# A minibinder at the surface of a YCII-related protein

Our target was the YCII-related domain-containing protein from *Basidiobolus meristosporus* CBS 931.73.

Target sequence: MNCFRIRAISSVKSISRSATTKGFSSSSAAHKQYLVIAKDFIDAEAISRRLATREVHLDRCRELYKQNKILVVGALRSDDSDYGKMLGSCHIYEAKNVEEVKKIISQDPYIDARVWEDVKIIPLKLVDLSEDAQ

Starting binder: DSEDDKEYLRRLAEAMKQALERQGPSSRDMIEILDELLSELENTPEDSPDFRRIKRMIMAMANNLI

Predicted starting complex, target first:
């Protein structure tokens, strides 16, 4: 139960970006977005736990995506070569507040399986670049 | 140190094999490739070109299971 830490910290500078959520709807503008950077455990068996849990994790991510609660799911890699190691995960969640994001993360199979050791939640402001965003 | 690299790759390939076995028969070809790589890994010195090829293949397969 206490084998992971979730931090809601602003360790990355806020930068005005060309990223977009436009086209997805004005109703999503009532919710906030959160960048989540999760670091995997680094023990020798951590990758085994990640691979064993992967399908359950992705099935849950697909369900969250259908509910408009997650926008982006990806893995962090040490480099972009074929030799890059998996270091963790990068997600973008959509929620009313950070407490909802913490609840979603705490229920992720990667927590109980001891895949994610450290999770940072960073408030995000996405820029709408659609031609209809006026 | 060199034994740590071979041991890491062995554990990674074994973990991938176990995960793929849970997916049923559709993963049989990948499991066979991993069995062959594990066998080669055991018999390959870490300072040889063959070891680097084996490492590259194992790591590439792992990155397809993100």

All structures and binding changes here came from computed predictions for each variant, and none was measured.

## Helix 1 and the C-terminal tail

As a result of E3V+A15G, predicted affinity toward the target fell. The binder's A15, in helix 1, had rested against target S48, while E3 had no steady partner. Glycine removed that methyl group and may have loosened the helix, but valine also removed a charge. The mutant could not be placed reliably, so the starting design remained our baseline.

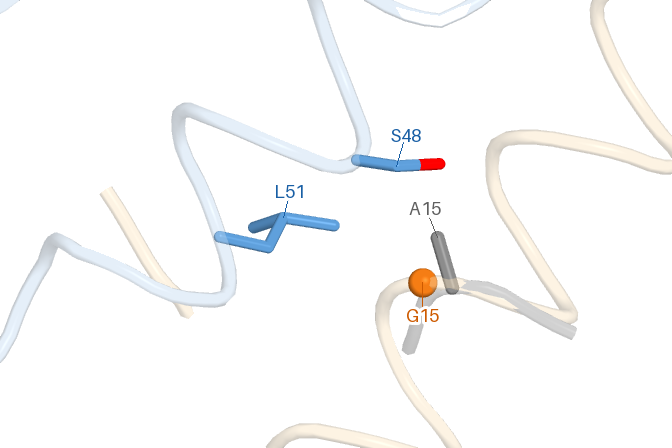
A15G near target S48 and L51, with the old side chain gray, the new one orange and target residues blue. Here and below, any dashes link polar atoms that lie close in one sampled model; the discussion ignores those that don't recur across predictions.

The predicted interaction between the target and the Y8R+A19Y mutant suffered. The binder's Y8 had only grazed target K85, whereas A19 sat against target L51. A tyrosine ring may have been too bulky there, though no dependable complex emerged to show it.

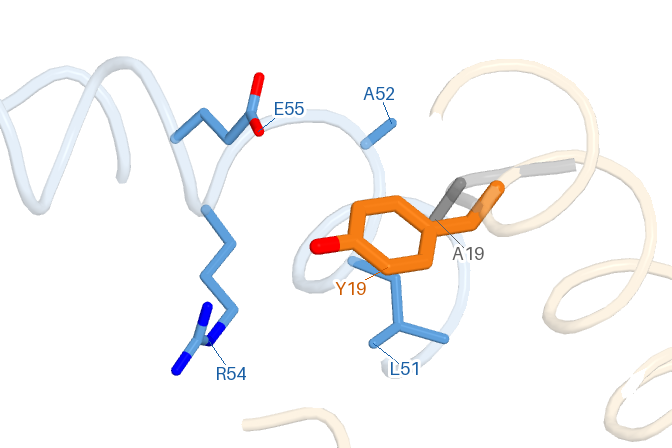
A19Y beside target L51, A52, R54 and E55.

The outcome of Q23E+L65E was a predicted loss of binding. The binder's Q23 had brushed target R54 and E55, and L65, in the tail, had lain against R54 and hydrogen-bonded to it through the backbone. The mutant's placement was uncertain, but two new carboxylates near the acidic E55 were plausibly a poor trade for leucine's nonpolar contact.

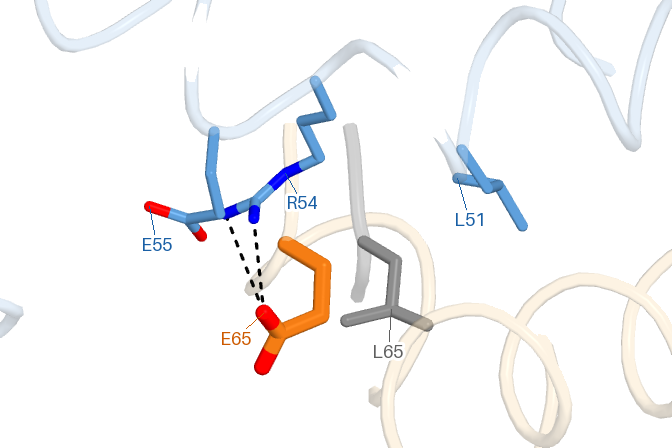
L65E with target L51, R54 and E55.

Carrying R11N+L12F+A60T, the binder formed a weaker predicted interaction than the baseline, with no clear docking position. Its R11 had touched target A44 and formed a salt bridge with E45, which neutral asparagine could not do. L12 had met target I47 and A60 had skimmed target D82, so those mutations may also have contributed.

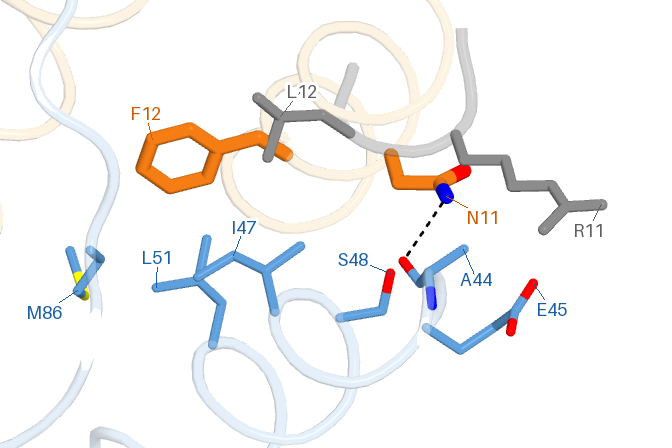
R11N+L12F among target residues including A44, E45 and I47.

L12R+R22K+N64S likely favored complex formation, and on that prediction it became the baseline. Where L12 had contacted only target I47, arginine's long side chain reached A44 too. Binder positions 22 and 64 gave up faint contacts with target A52 and R54. The binder also shifted: E3 gained a salt bridge to target K85, and Y8 met target D43 and hydrogen-bonded to the I42 backbone. These gains apparently outweighed lost contacts with target S48, Y83 and R77, though no single mutation could take the credit.

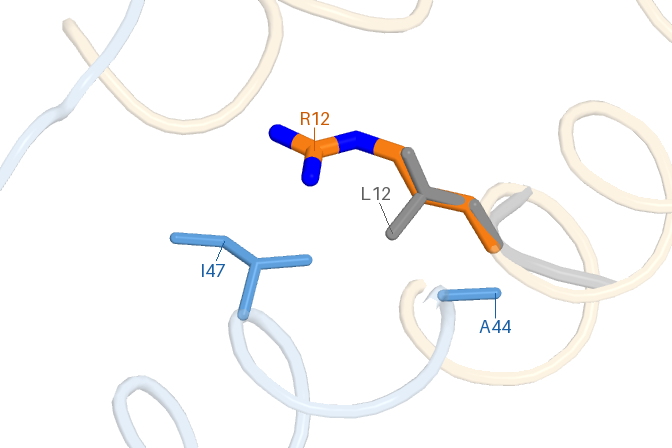
L12R with target A44 and I47, the old binder laid onto the new pose.

## Helix 3 and the neighboring contacts

Predicted binding after Y8H+A19L+M57F was much weaker, and the complex was poorly defined. Histidine may have been too short to keep Y8's hold on target I42, D43 and A44. The other mutations added bulk where the binder's A19 had met target S48 and where M57, in helix 3, had grazed target Y83.

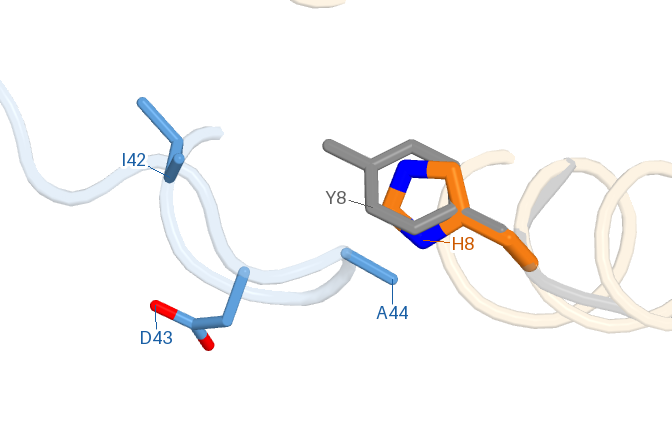
Y8H with target I42, D43 and A44, the mutant laid onto the earlier pose.

As a result of R56N, predicted affinity was essentially neither gained nor lost. The binder's R56 had leaned on target Y83, and the shorter asparagine hardly reached that ring, which suggested that the arginine contributed little. The baseline kept R56.

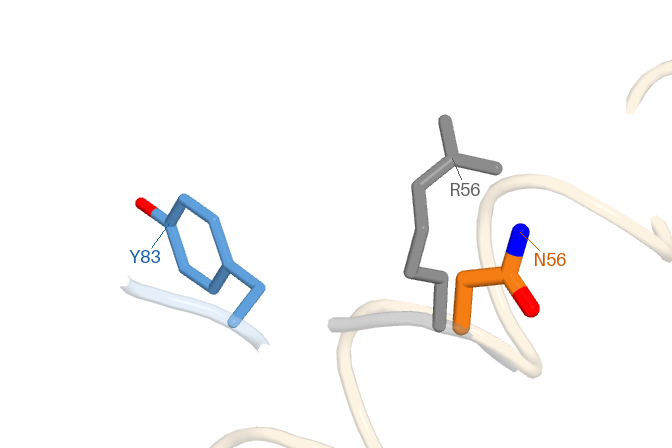
R56N beside target Y83.

## The tail and the target helix

The modelled interaction between the target and the Y8K+L65W mutant suffered badly. Lysine removed the binder's ring from beside target D43 and A44, while tryptophan put a large ring where L65 had fitted against target L51. Either could have explained why no convincing complex emerged.

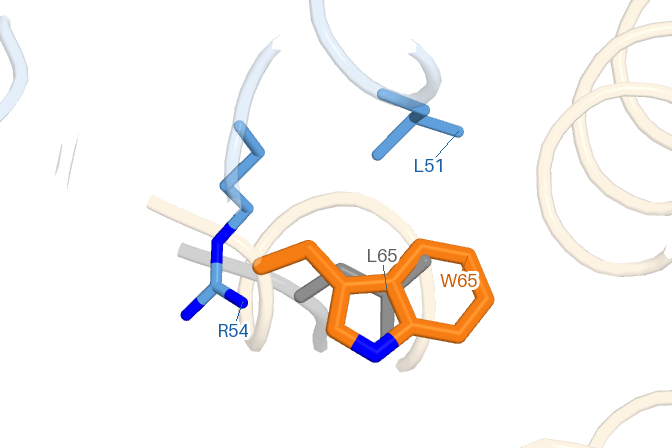
L65W with target L51 and R54.

The outcome of I66P was a large predicted gain in binding, and it entered the baseline. The binder's terminal isoleucine had contacted target A75 and M86, with a backbone hydrogen bond to R54. Proline traded these for a backbone hydrogen bond to target R50, and the neighboring L65 settled against R54. Proline's ring restricts the backbone, so the tail's shape probably mattered more than isoleucine's hydrophobic contacts.

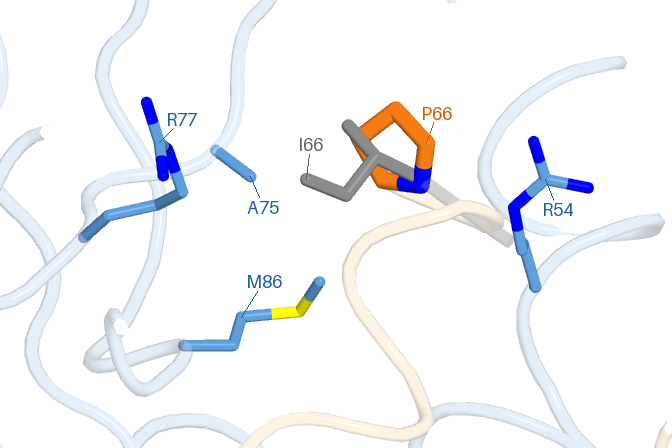
I66P with target R54, A75, R77 and M86.

Carrying A19L+L65R+P66G, the binder formed a far weaker predicted interaction than the baseline and had no reliable placement. Arginine brought a positive charge to where L65 had lain against target L51 and the already positive R54. Glycine presumably freed the end that had bonded to target R50, and leucine at 19 may have crowded target S48.

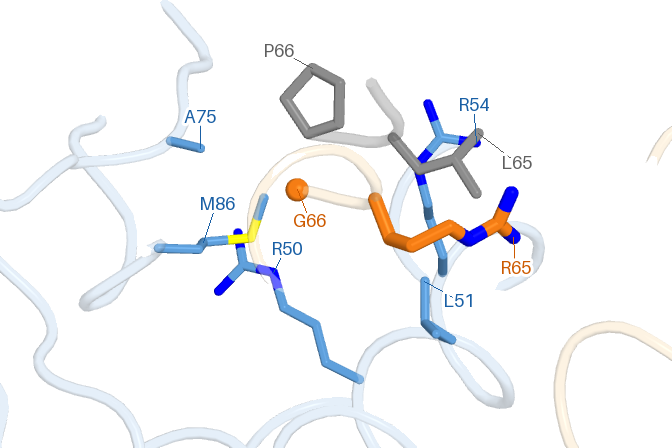
L65R+P66G near target R50, L51 and R54, the mutant laid onto the earlier pose.

R12A+E32R+L65A was predicted to strongly disfavor complex formation. The binder's A65 still touched and hydrogen-bonded to target R54 but no longer reached L51. A12 only skimmed target I47 and L51, and position 32, in helix 2, had no steady contact before or after. The binder shifted, and Y8 lost its bond to target I42. Shortening both interface side chains probably left too little support against the target helix.

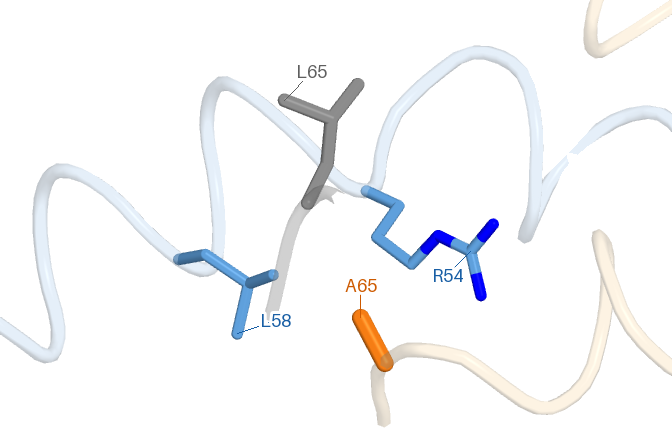
L65A with target R54 and L58, the old binder laid onto the new pose.

Computed binding after R12V+L65F was much weaker, with no trustworthy arrangement of the two chains. Valine, short and ill-suited to helices, may have failed to span target A44 and I47 as R12 had. Phenylalanine kept binder position 65 hydrophobic, but perhaps with the wrong shape for target L51 and R54.

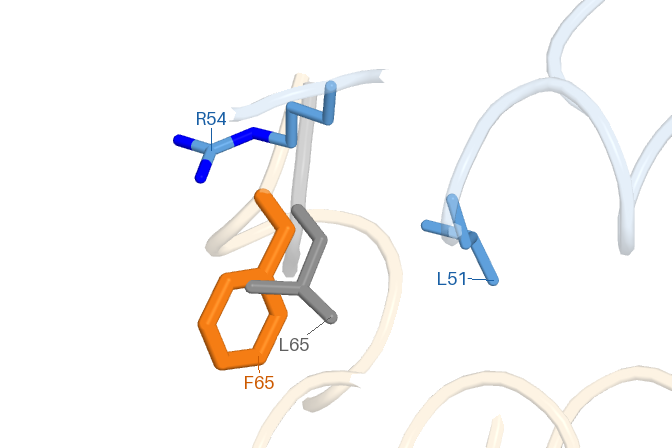
L65F beside target L51 and R54.

## The helical face, from target I42 to Y83

As a result of D5E+R12A+R56N, predicted affinity dropped sharply and the binder's position became uncertain. Its D5 had no steady partner, and R56N, beside target Y83, had been neutral on an earlier baseline. Suspicion therefore fell on the loss of R12's reach to target A44 and I47.

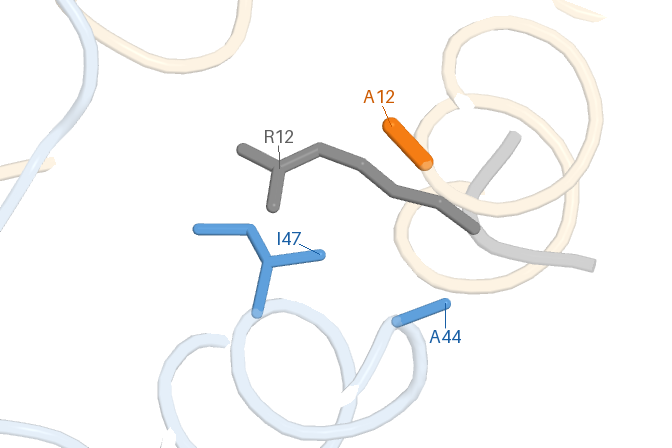
R12A with target A44 and I47.

The predicted interaction between the target and the Y8R+A62E+L65Y mutant suffered greatly. Glutamate put a charge where the binder's A62, in helix 3, had met the nonpolar target I47. Tyrosine brought another ring to the site beside target L51 and R54, while arginine replaced the ring beside target D43 and A44. Each was a plausible cause, and the complex was too ill-defined to separate them.

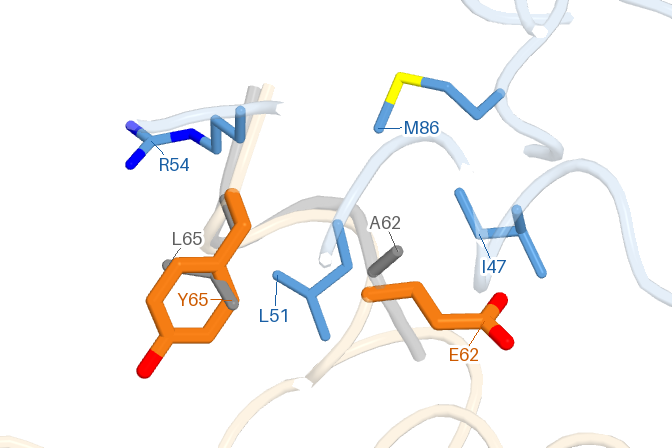
L65Y+A62E with target I47, L51, R54 and M86.

The outcome of A15G+R56N was a predicted gain in binding, and both mutations joined the baseline. The binder's A15 had been touching target E45. Now the backbones of G15 and M16 hydrogen-bonded to target S48, which A19 no longer touched, while N56 stayed against target Y83. Removing the methyl group plausibly let S48 approach the helix. Recall, though, that A15G had fared worse alongside E3V on the starting design, so any benefit seemed to depend on context.

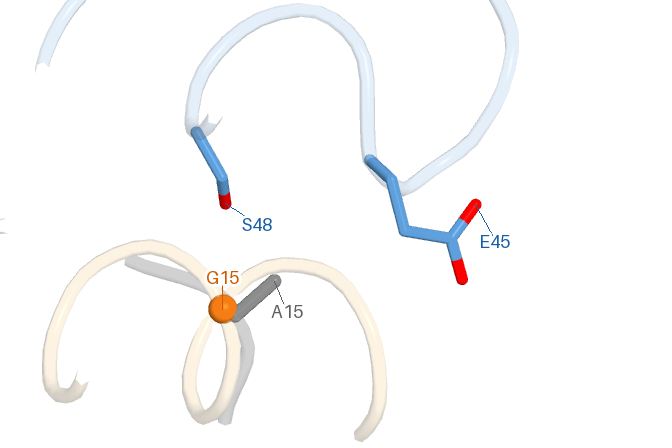
A15G with target E45 and S48.

Carrying R12H+M57E+A60K, the binder formed a much weaker modelled interaction than the baseline. Locally, little looked amiss: H12 touched target I47 and hydrogen-bonded to the A44 backbone, K60 reached target D82 as well as Y83, and position 57 still had no steady partner. Elsewhere, however, G15 and M16 lost their backbone bonds to target S48, and L65 lost its bond to target R54. Those losses may have outweighed the new contacts.

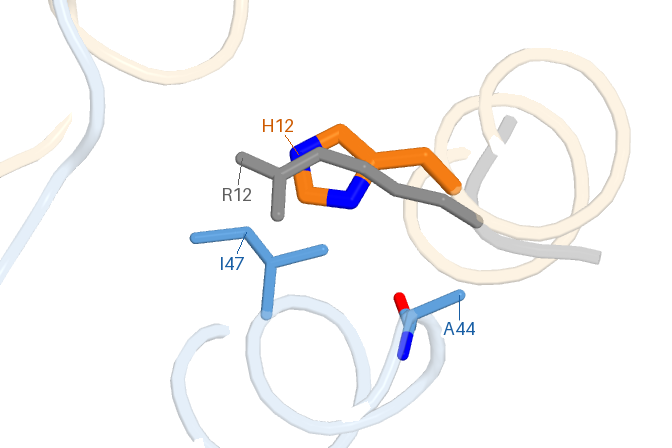
R12H with target A44 and I47.

Y8R was predicted to strongly disfavor complex formation. Yet arginine kept tyrosine's hydrogen bond to the target I42 backbone and its contacts with D43 and A44. The binder's R12 lost touch with target A44, while its A19, M59 and N63 gained contacts, so these changes did not readily explain so large a drop. Perhaps a rigid ring held this target loop better than a flexible, charged chain.

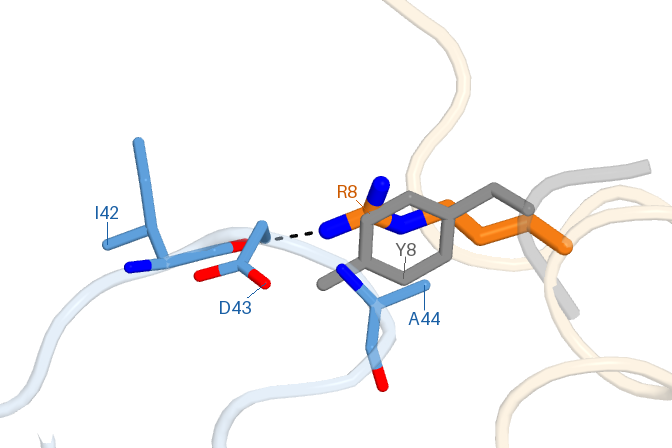
Y8R with target I42, D43 and A44.

Predicted binding after R11S+R12A+P66I was much weaker. The binder's S11 hydrogen-bonded to the target A44 backbone but gave up the salt bridge with E45, and A12 reached only target I47. I66 bonded to target R54 instead of R50 and lay against A75 and R77. The binder also shifted, breaking E3's salt bridge to target K85 and Y8's bond to target I42. Undoing the proline probably cost something, as may the two shortened side chains.

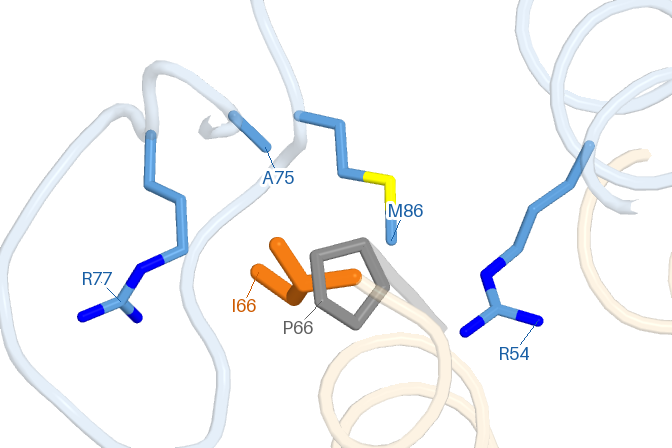
P66I with target R54, A75, R77 and M86.

## The whole interface

The best design carried L12R+A15G+R22K+R56N+N64S+I66P. It was predicted to bind far better than the start, with a confidently modelled interface.

Final binder: DSEDDKEYLRRRAEGMKQALEKQGPSSRDMIEILDELLSELENTPEDSPDFRRIKNMIMAMANSLP

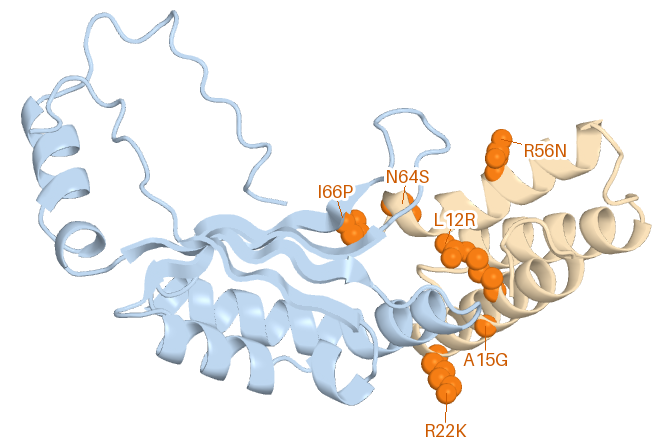
The final complex, with the target pale blue, the binder pale orange and side chains that differ from the start as orange spheres.

So what did this target want? Along binder helix 1, the predictions favored tyrosine at 8 against the target's I42 to A44 loop, arginine at 11 paired with target E45, and a long arginine at 12 across target A44 and I47, with the nearby E3 paired to target K85. In that setting, they favored glycine at 15, where the backbone met target S48. The binder's nonpolar M16, L20 and A62 covered target I47 and L51, while position 56, beside target Y83, accepted arginine or asparagine. In the tail, they favored leucine at 65 against target L51 and R54, followed by proline bonded to target R50.

The predictions disfavored arginine at 8, along with mutants that shortened 11 or 12, enlarged 19, charged 62, or made 65 charged, aromatic or small. Most of those mutations came in combinations, so the firmest predicted preferences were tyrosine over arginine at 8 and proline over isoleucine at 66.